Fitting a nanobody to the histidine-rich helices of an Hpt domain

A surface crowded with histidines poses an awkward chemical problem. Each ring can donate or accept a hydrogen bond, stack against another ring, or pick up a positive charge, so the best partner for it is seldom obvious. The target here, an Hpt domain-containing protein from an unclassified Flavobacterium, mixes such histidines with isoleucines, tyrosines and charged residues along its helices.

Target sequence: MEQPNLTYIDQICGDDSECKQKMITIIKKELPLEILAYNKSMEAHNYKNAAEHVHKLKHKIIIFGLEKEYHITHEYENELLNGIIKSANEFENILQLIQHFVKGL

The binder is a nanobody, which starts as: QVQLVESGGGLVQSGDSLRLSCTASGRSISFWFVGWYRQAPGKRRELVADITPSGSTNYADSVKGRFTISRDNTKDTVYLQMNSLKPEDTAVYYCNAYDARSLGDYWGKGTQVTVSS

The predicted pose of the binder on its target:
């Protein structure tokens, strides 16, 4: 599994430290809420709604440089749209990885 | 203020090609994640293809080998080249873009593609 990093955020923001802090602040606020919404959708077996949350979560995954995990998440979004949860455990492991990384920021 | 405009849809025959465009007005798309979704009446929405800022691409199995997503950052445009079209490809096609800098998620209004047999 790839290691999360800030290389992509640094490319977006350049030397603008306020840009970087703003992005990190927004992500720290949004990520737990979106994970909660995903979990609630899965508990309710509402896989269409879960797919909408996975759509948003995949962007947090890629913004931390996890390109292989972004591909996995792309497949999972389509699985959920078809009522399939085959990749759920793999996706949820990716979420734990980025939650841990974001917590240390 | 950001507006995504899809174009290139239409009525074609089975076996024909179409190229869809998704253009963002007023902003560079260099750091955007762009995807094409489609939905036919009474069917589930499908993620057809997406492309990252670095140019990495993903495709649904149903279109792999027939559709190609690409980006031209000088024109702030993402394309979906659709070859060997089938009646099953008939749908409204939506452009979705995630702007990594603003963390904004944008959707176009869609363009109709109809493939007759």
């Amino acid at each position: 599994m790839e290691q999360p990093n800030l290389t992509y955020i640094d490319q977006i923001c350049g030397d603008d430290s306020e840009c970087k802090q703003k992005m990190i602040t927004i992500i720290k606020k949004e990520l737990p809420l979106e994970i909660l919404a995903y979990n609630k959708s899965m508990e309710a077996h509402n896989y269409k709604n879960a797919a909408e949350h996975v759509h948003k979560l995949k962007h947090k995954i890629i913004i931390f440089g996890l390109e292989k995990e972004y591909h996995i998440t792309h497949e999972y979004e389509n699985e959920l749209l078809n009522g399939i949860i085959k990749s759920a455990n793999e996706f949820e492991n990716i979420l734990q990885l980025i939650q841990h990384f974001v917590k240390g920021l | 203020q950001v507006q995504l405009v899809e174009s290139g849809g239409g009525l074609v025959q089975s076996g024909d090609s179409l190229r869809l465009s998704c253009t963002a007005s007023g902003r560079s798309i260099s750091f955007w994640f762009v995807g094409w979704y489609r939905q036919a009446p009474g069917k589930r929405r499908e993620l057809v293809a997406d492309i990252t800022p670095s140019g990495s691409t993903n495709y649904a199995d149903s279109v792999k080998g027939r559709f190609t997503i690409s980006r031209d950052n000088t024109k702030d445009t993402v394309y979906l080249q659709m070859n060997s079209l089938k009646p099953e490809d008939t749908a409204v096609y939506y452009c979705n873009a995630y702007d990594a800098r603003s963390l904004g998620d944008y959707w176009g209004k869609g363009t109709q593609v109809t493939v007759s047999s």

Every structure and every verdict on binding below is computed, and none is measured. Residues are numbered sequentially along each chain, without an antibody numbering scheme. Substitutions are always in the nanobody, within its CDR loops, and each variant is built on and compared with the running best.

1. Q: What happens with aspartate in place of Phe31 in CDR1 and glutamate in place of Pro53 in CDR2? A: Predicted binding is essentially unchanged, so the starting design stays. Phe31 rests on target Gln11 and Ile12, whereas aspartate only grazes target Tyr8. Glutamate lies against that tyrosine, where proline has no lasting contact, so a loss and a gain may cancel.

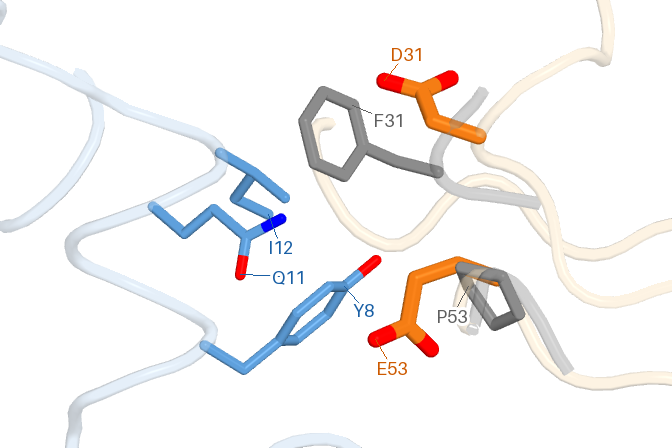
Aspartate at 31 and glutamate at 53 near target Tyr8, Gln11 and Ile12, with old side chains gray, new ones orange and target residues blue. The close-ups each come from a single predicted structure, whose polar contacts are dashed; the description keeps to bonds found in a majority of the models.

2. Q: What about lysine in place of Arg101 and valine in place of Leu103, both in CDR3? A: The pair is predicted to be harmless, but offers no reason to switch. Lysine keeps the contact with target Ile12 and adds Cys19, while valine still meets target Ile26. Both preserve the old chemistry.

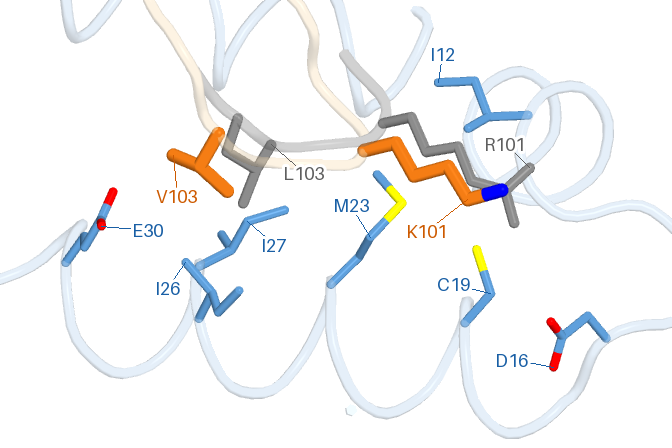
Lysine at 101 and valine at 103 with target Ile12, Cys19 and Ile26.

3. Q: How does CDR3 take phenylalanine in place of Tyr98 and glutamine in place of Asp105? A: Predicted binding is reduced, and the pair is dropped. Either ring at 98 sits on target His59, and glutamine hydrogen-bonds to target His55 as aspartate does. The contacts offer no explanation, though a negative charge has gone.

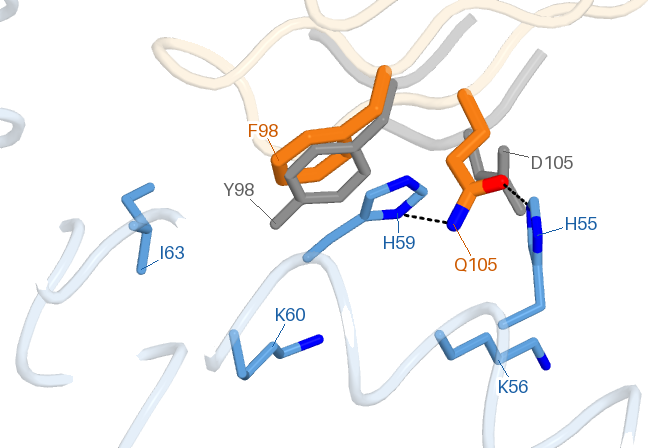
Phenylalanine at 98 and glutamine at 105 beside target His55 and His59.

4. Q: What does isoleucine in place of Pro53 do in CDR2? A: It improves predicted binding and becomes the running best. Isoleucine settles against target Tyr8, plausibly burying nonpolar surface that proline leaves unused. The nanobody's Asp50 also gains a hydrogen bond to target Tyr70.

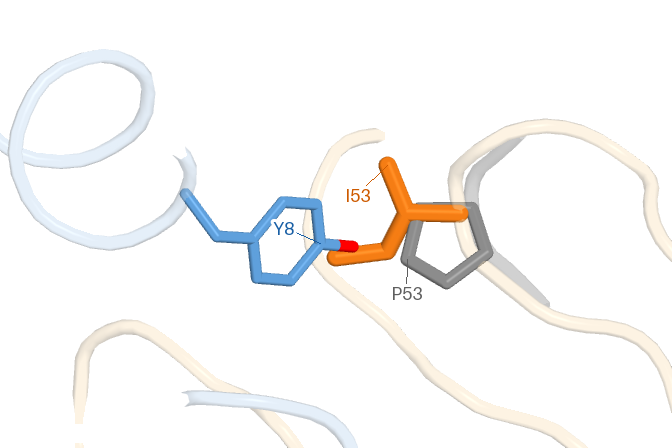
Isoleucine at 53 next to target Tyr8.

5. Q: And phenylalanine in place of Tyr98, on its own? A: Predicted binding stays about level, and the tyrosine remains. The ring covers target His59 with or without its hydroxyl. That casts suspicion on Gln105 in variant 3, although the background now differs a little.

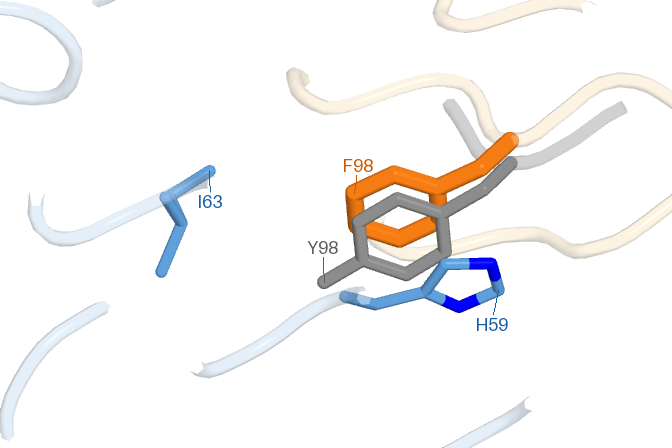
Phenylalanine at 98 with target His59 and Ile63.

6. Q: How does CDR2 fare with glycine in place of Ser54 and tyrosine in place of Asn58? A: Predicted binding is improved, and both substitutions join the running best. Tyrosine gives up asparagine's hydrogen bond to target His71 but spreads across His71, His74 and Glu75, a patch that may suit a broad ring. Glycine forfeits a hydrogen bond to target Glu67, and the nanobody's Asp50 loses its salt bridge to target Lys58. This variant alone cannot divide the credit.

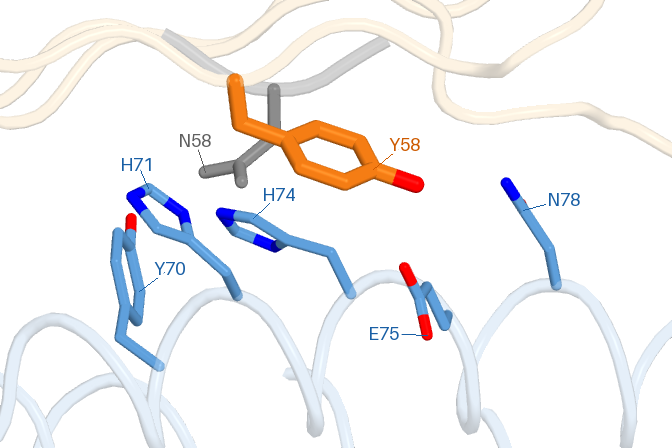
Tyrosine at 58 alongside target His71, His74 and Glu75.

7. Q: What follows from glycine in place of Thr52 and serine in place of Gly54, both in CDR2? A: Predicted binding is sharply reduced, so neither is kept. Threonine leans on target Tyr70, and glycine has no side chain to do so. The nanobody's Asp50 stops nestling against that ring too, while serine only brushes target Tyr8 and Glu67. Lost cover on Tyr70 is a plausible cause.

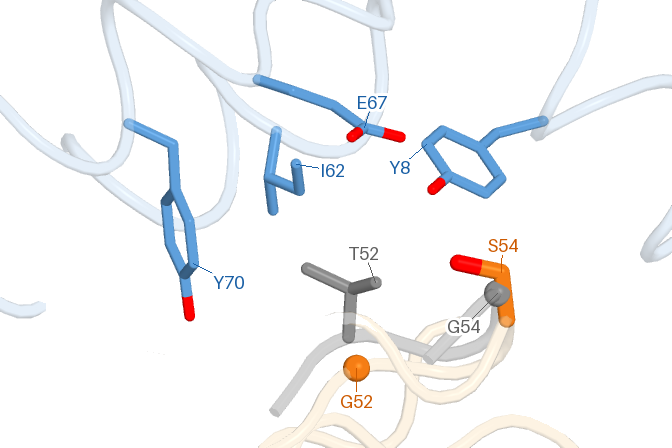
Glycine at 52 and serine at 54 near target Tyr8, Glu67 and Tyr70.

8. Q: What of arginine in place of Ser56 in CDR2 and methionine in place of Leu103 in CDR3? A: The combination is predicted to be harmful and is set aside. Arginine turns a hydrogen bond with target Glu67 into a salt bridge, and methionine reaches past target Ile26 to Ile27, Glu30 and Lys60. Yet the nanobody's Phe33 comes off target Tyr8, and its Asp105 off target His59. The longer side chains may gain their contacts at the expense of fit elsewhere.

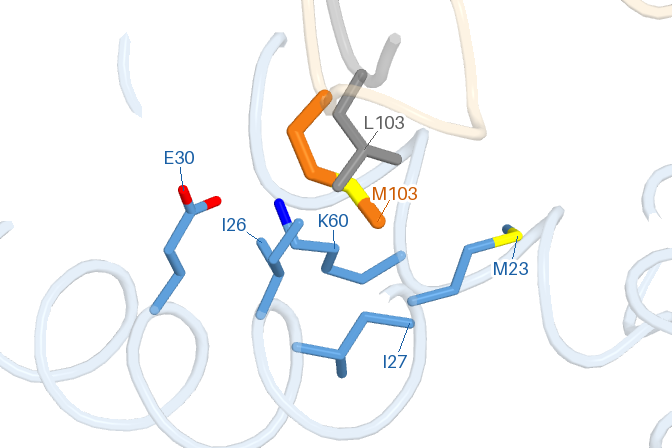
Methionine at 103 with target Ile26, Ile27, Glu30 and Lys60.

9. Q: What is the effect of valine in place of Phe33 in CDR1 and threonine in place of Asp50 in CDR2? A: Predicted binding is greatly reduced, and the running best stands. Valine keeps target Ile62 and meets Tyr70, but misses Tyr8. Threonine retains aspartate's hydrogen bond to target His74 while losing the one to Tyr70. The nanobody's Tyr58 also slips off target His74 and Glu75, so the damage may extend beyond either site.

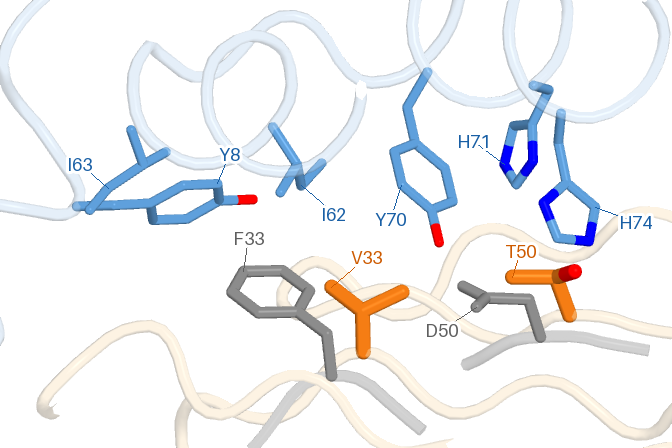
Valine at 33 and threonine at 50 with target Tyr8, Ile62, Tyr70 and His74.

10. Q: How about proline in place of Phe33 and phenylalanine in place of Tyr98? A: This pair lowers predicted binding and goes no further. Proline touches target Ile62 but leaves Tyr8, while Phe98 keeps target His59 and adds Ile63. Since Phe98 is tolerated in variant 5, proline is the likelier cause.

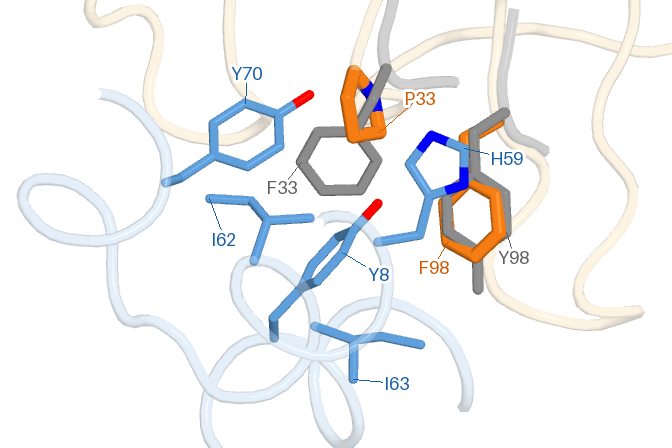
Proline at 33 and phenylalanine at 98 with target Tyr8, His59, Ile62 and Ile63.

11. Q: What happens in CDR3 with histidine in place of both Tyr98 and Asp105? A: The variant is predicted to be very harmful and is discarded. The new His98 still meets target His59. The new His105 lies against target Lys56 and His59 without aspartate's hydrogen bond to target His55, and the nanobody's Phe33 and Ile53 both lose target Tyr8. Histidine may be a poor stand-in for an acid among basic neighbors.

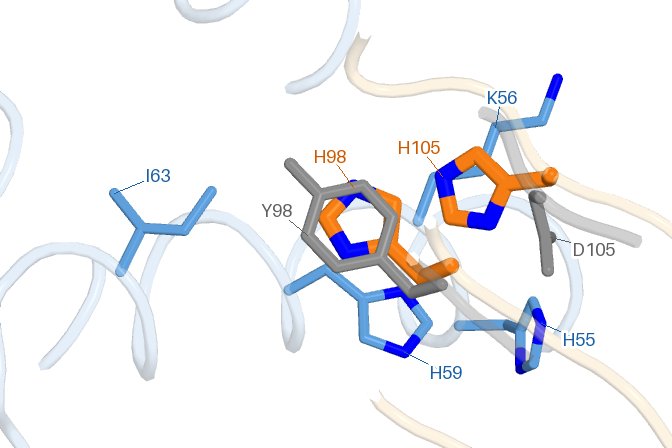
Histidines at 98 and 105 facing target His55, Lys56 and His59.

12. Q: What does glutamine in place of Tyr58 do in CDR2? A: Predicted binding falls steeply, so tyrosine stays. Glutamine hydrogen-bonds to target His71 and still touches His74, but loses Glu75. A flexible amide apparently cannot match the ring's broad surface.

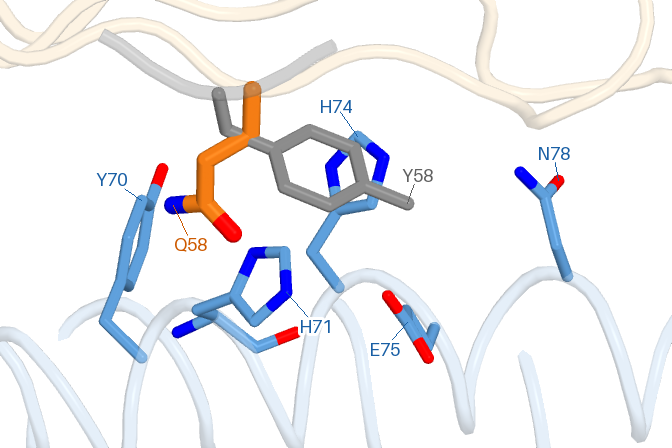
Glutamine at 58 near target His71, His74 and Glu75.

13. Q: And histidine in place of Phe33 in CDR1? A: It is predicted to be harmful, and phenylalanine is retained. The new ring abandons target Tyr8 and Ile62 to hydrogen-bond with target His59. Every replacement tried here loses Tyr8, which suggests that the position needs a large nonpolar side chain.

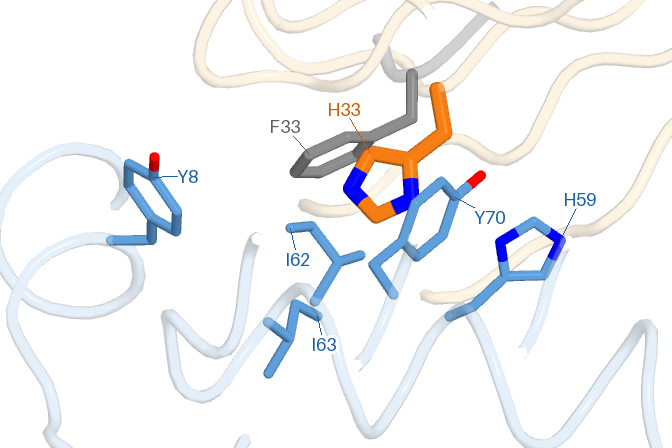
Histidine at 33 with target Tyr8, His59 and Ile62.

14. Q: What comes of asparagine in place of Tyr58 and leucine in place of Tyr98? A: Predicted binding is strongly reduced, and neither carries forward. Asparagine recovers its hydrogen bond to target His71 but does not reach Glu75. Leucine touches target His59 without a flat face to offer it, and the nanobody's Ile53 parts from target Tyr8.

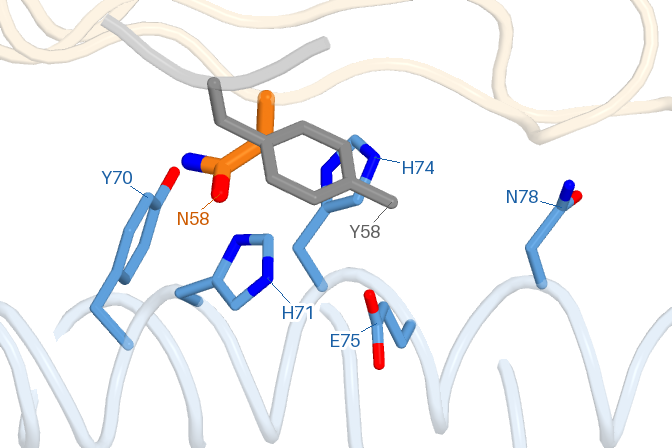
Asparagine at 58 with target Tyr70, His71, His74 and Glu75.

15. Q: How does asparagine in place of Tyr58 fare alone? A: Predicted binding is reduced, though less severely, and the running best holds. Again target Glu75 is traded for a hydrogen bond to His71. This supports tyrosine's share in the gain of variant 6, and suggests that Leu98 adds its own cost in variant 14.

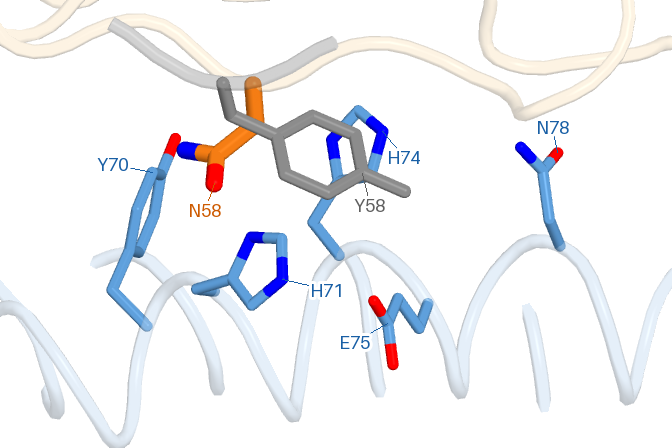
Asparagine at 58 beside target His71, His74 and Glu75.

16. Q: What about proline in place of Phe31 and isoleucine in place of Tyr58? A: Together they are predicted to be very harmful, and both are dropped. Proline loses phenylalanine's hold on target Ile12. Isoleucine contacts target Tyr70, His71 and His74 but, like the amides, misses Glu75. Nonpolar bulk may not suffice at 58, though proline could share the blame.

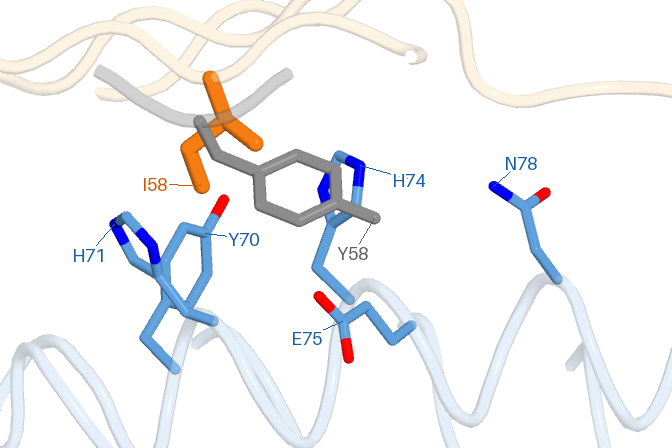
Isoleucine at 58 with target Tyr70, His71, His74 and Glu75.

17. Q: What does asparagine in place of Asp105 do in CDR3? A: Predicted binding is reduced, so aspartate stays. Asparagine keeps the hydrogen bond to target His55 but loses contact with His59. The side chains are nearly the same shape, so charge probably matters beside these histidines and target Lys56. That reading also fits the variants with glutamine and histidine here.

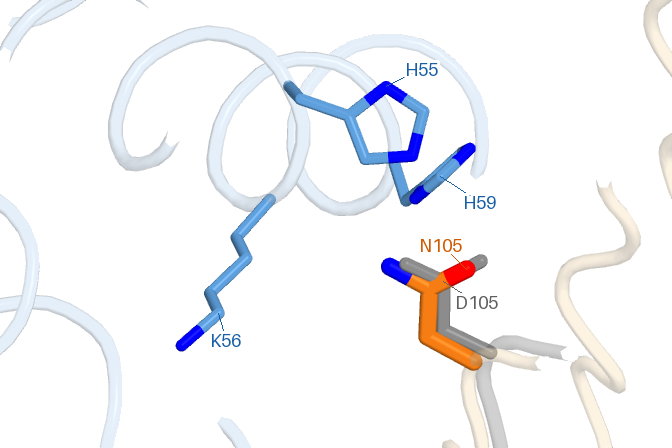
Asparagine at 105 near target His55, Lys56 and His59.

18. Q: How does the design respond to arginine in place of Ser30 in CDR1 and phenylalanine in place of Tyr98? A: The pair is predicted to be helpful and becomes the running best. Neither serine nor arginine has a lasting target contact, and the ring at 98 stays on target His59, so the contacts leave the gain unexplained. Phe98 alone makes little difference on an earlier background, which hints at a role for Arg30 without establishing one.

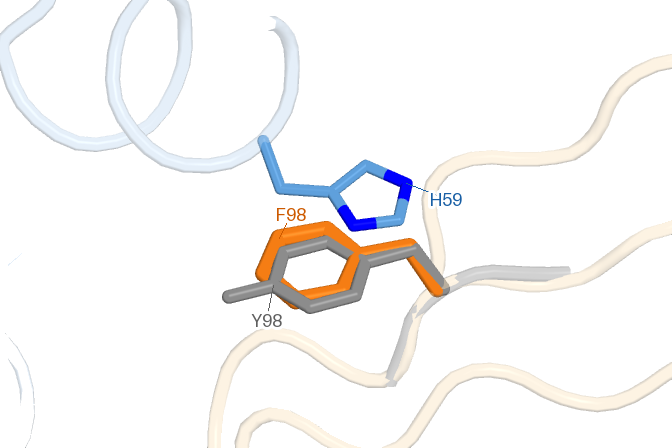
Phenylalanine at 98 against target His59.

19. Q: What happens with serine in place of Thr52 in CDR2 and leucine in place of Ala100 in CDR3? A: Predicted binding drops sharply, and neither is adopted. Serine leaves target Tyr70 for a hydrogen bond to Glu67. Alanine only skims target Ile12, Met23 and Ile63, whereas leucine presses on Tyr8. The whole nanobody shifts, its Phe33 losing target Tyr8 and its Tyr37 losing target His55. Crowding at 100, lost support at 52, or both could be responsible.

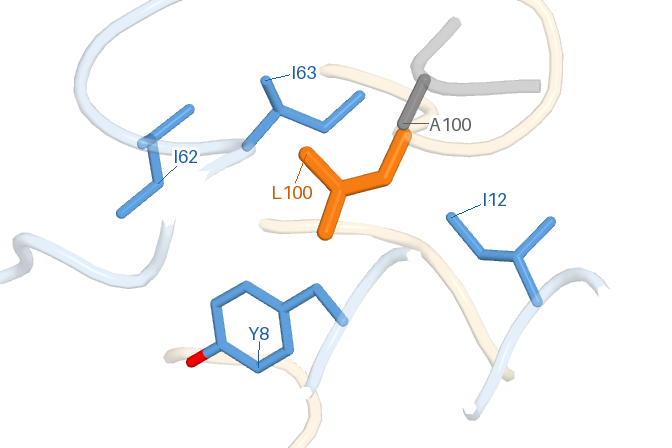
Leucine at 100 with target Tyr8, Ile12, Ile62 and Ile63.

The overall best is variant 18, which differs from the start by Arg30, Ile53, Gly54, Tyr58 and Phe98. Its predicted binding is greatly improved over the starting design, and its interface is modelled with confidence.

Final sequence: QVQLVESGGGLVQSGDSLRLSCTASGRSIRFWFVGWYRQAPGKRRELVADITIGGSTYYADSVKGRFTISRDNTKDTVYLQMNSLKPEDTAVYYCNAFDARSLGDYWGKGTQVTVSS

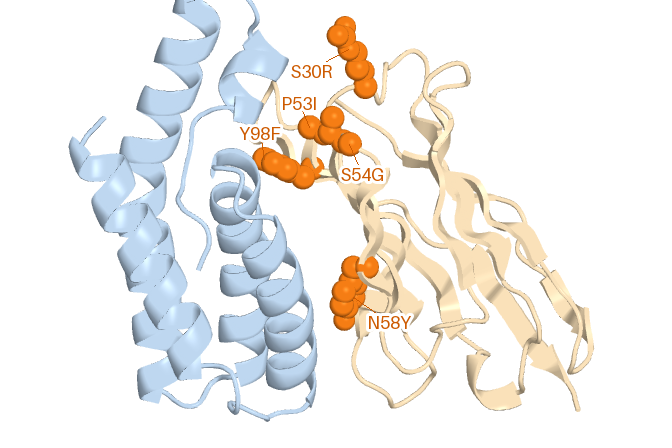
The final complex, with the target pale blue, the nanobody pale orange and side chains that differ from the start as orange spheres.

What does this target want from a binder? The predictions favor nonpolar cover for target Tyr8 and Ile62, supplied by phenylalanine at nanobody position 33, with isoleucine at 53 also on Tyr8. They favor tyrosine at 58 against target His74 and Glu75, tyrosine or phenylalanine at 98 on target His59, and aspartate at 105 beside target His55. Thr52 and Asp50, which meet target Tyr70, look worth keeping, although they are only changed in pairs. Framework Tyr37 and Leu47 and CDR3 Asn96 also contact the target but go untested, while positions 101 and 103 tolerate a conservative pair of substitutions.

The predictions disfavor amides at 58 or 105, a smaller or polar side chain at 33 and, less certainly, leucine at 98 or 100. Above all, they discourage giving up a well-placed ring for the sake of a new hydrogen bond.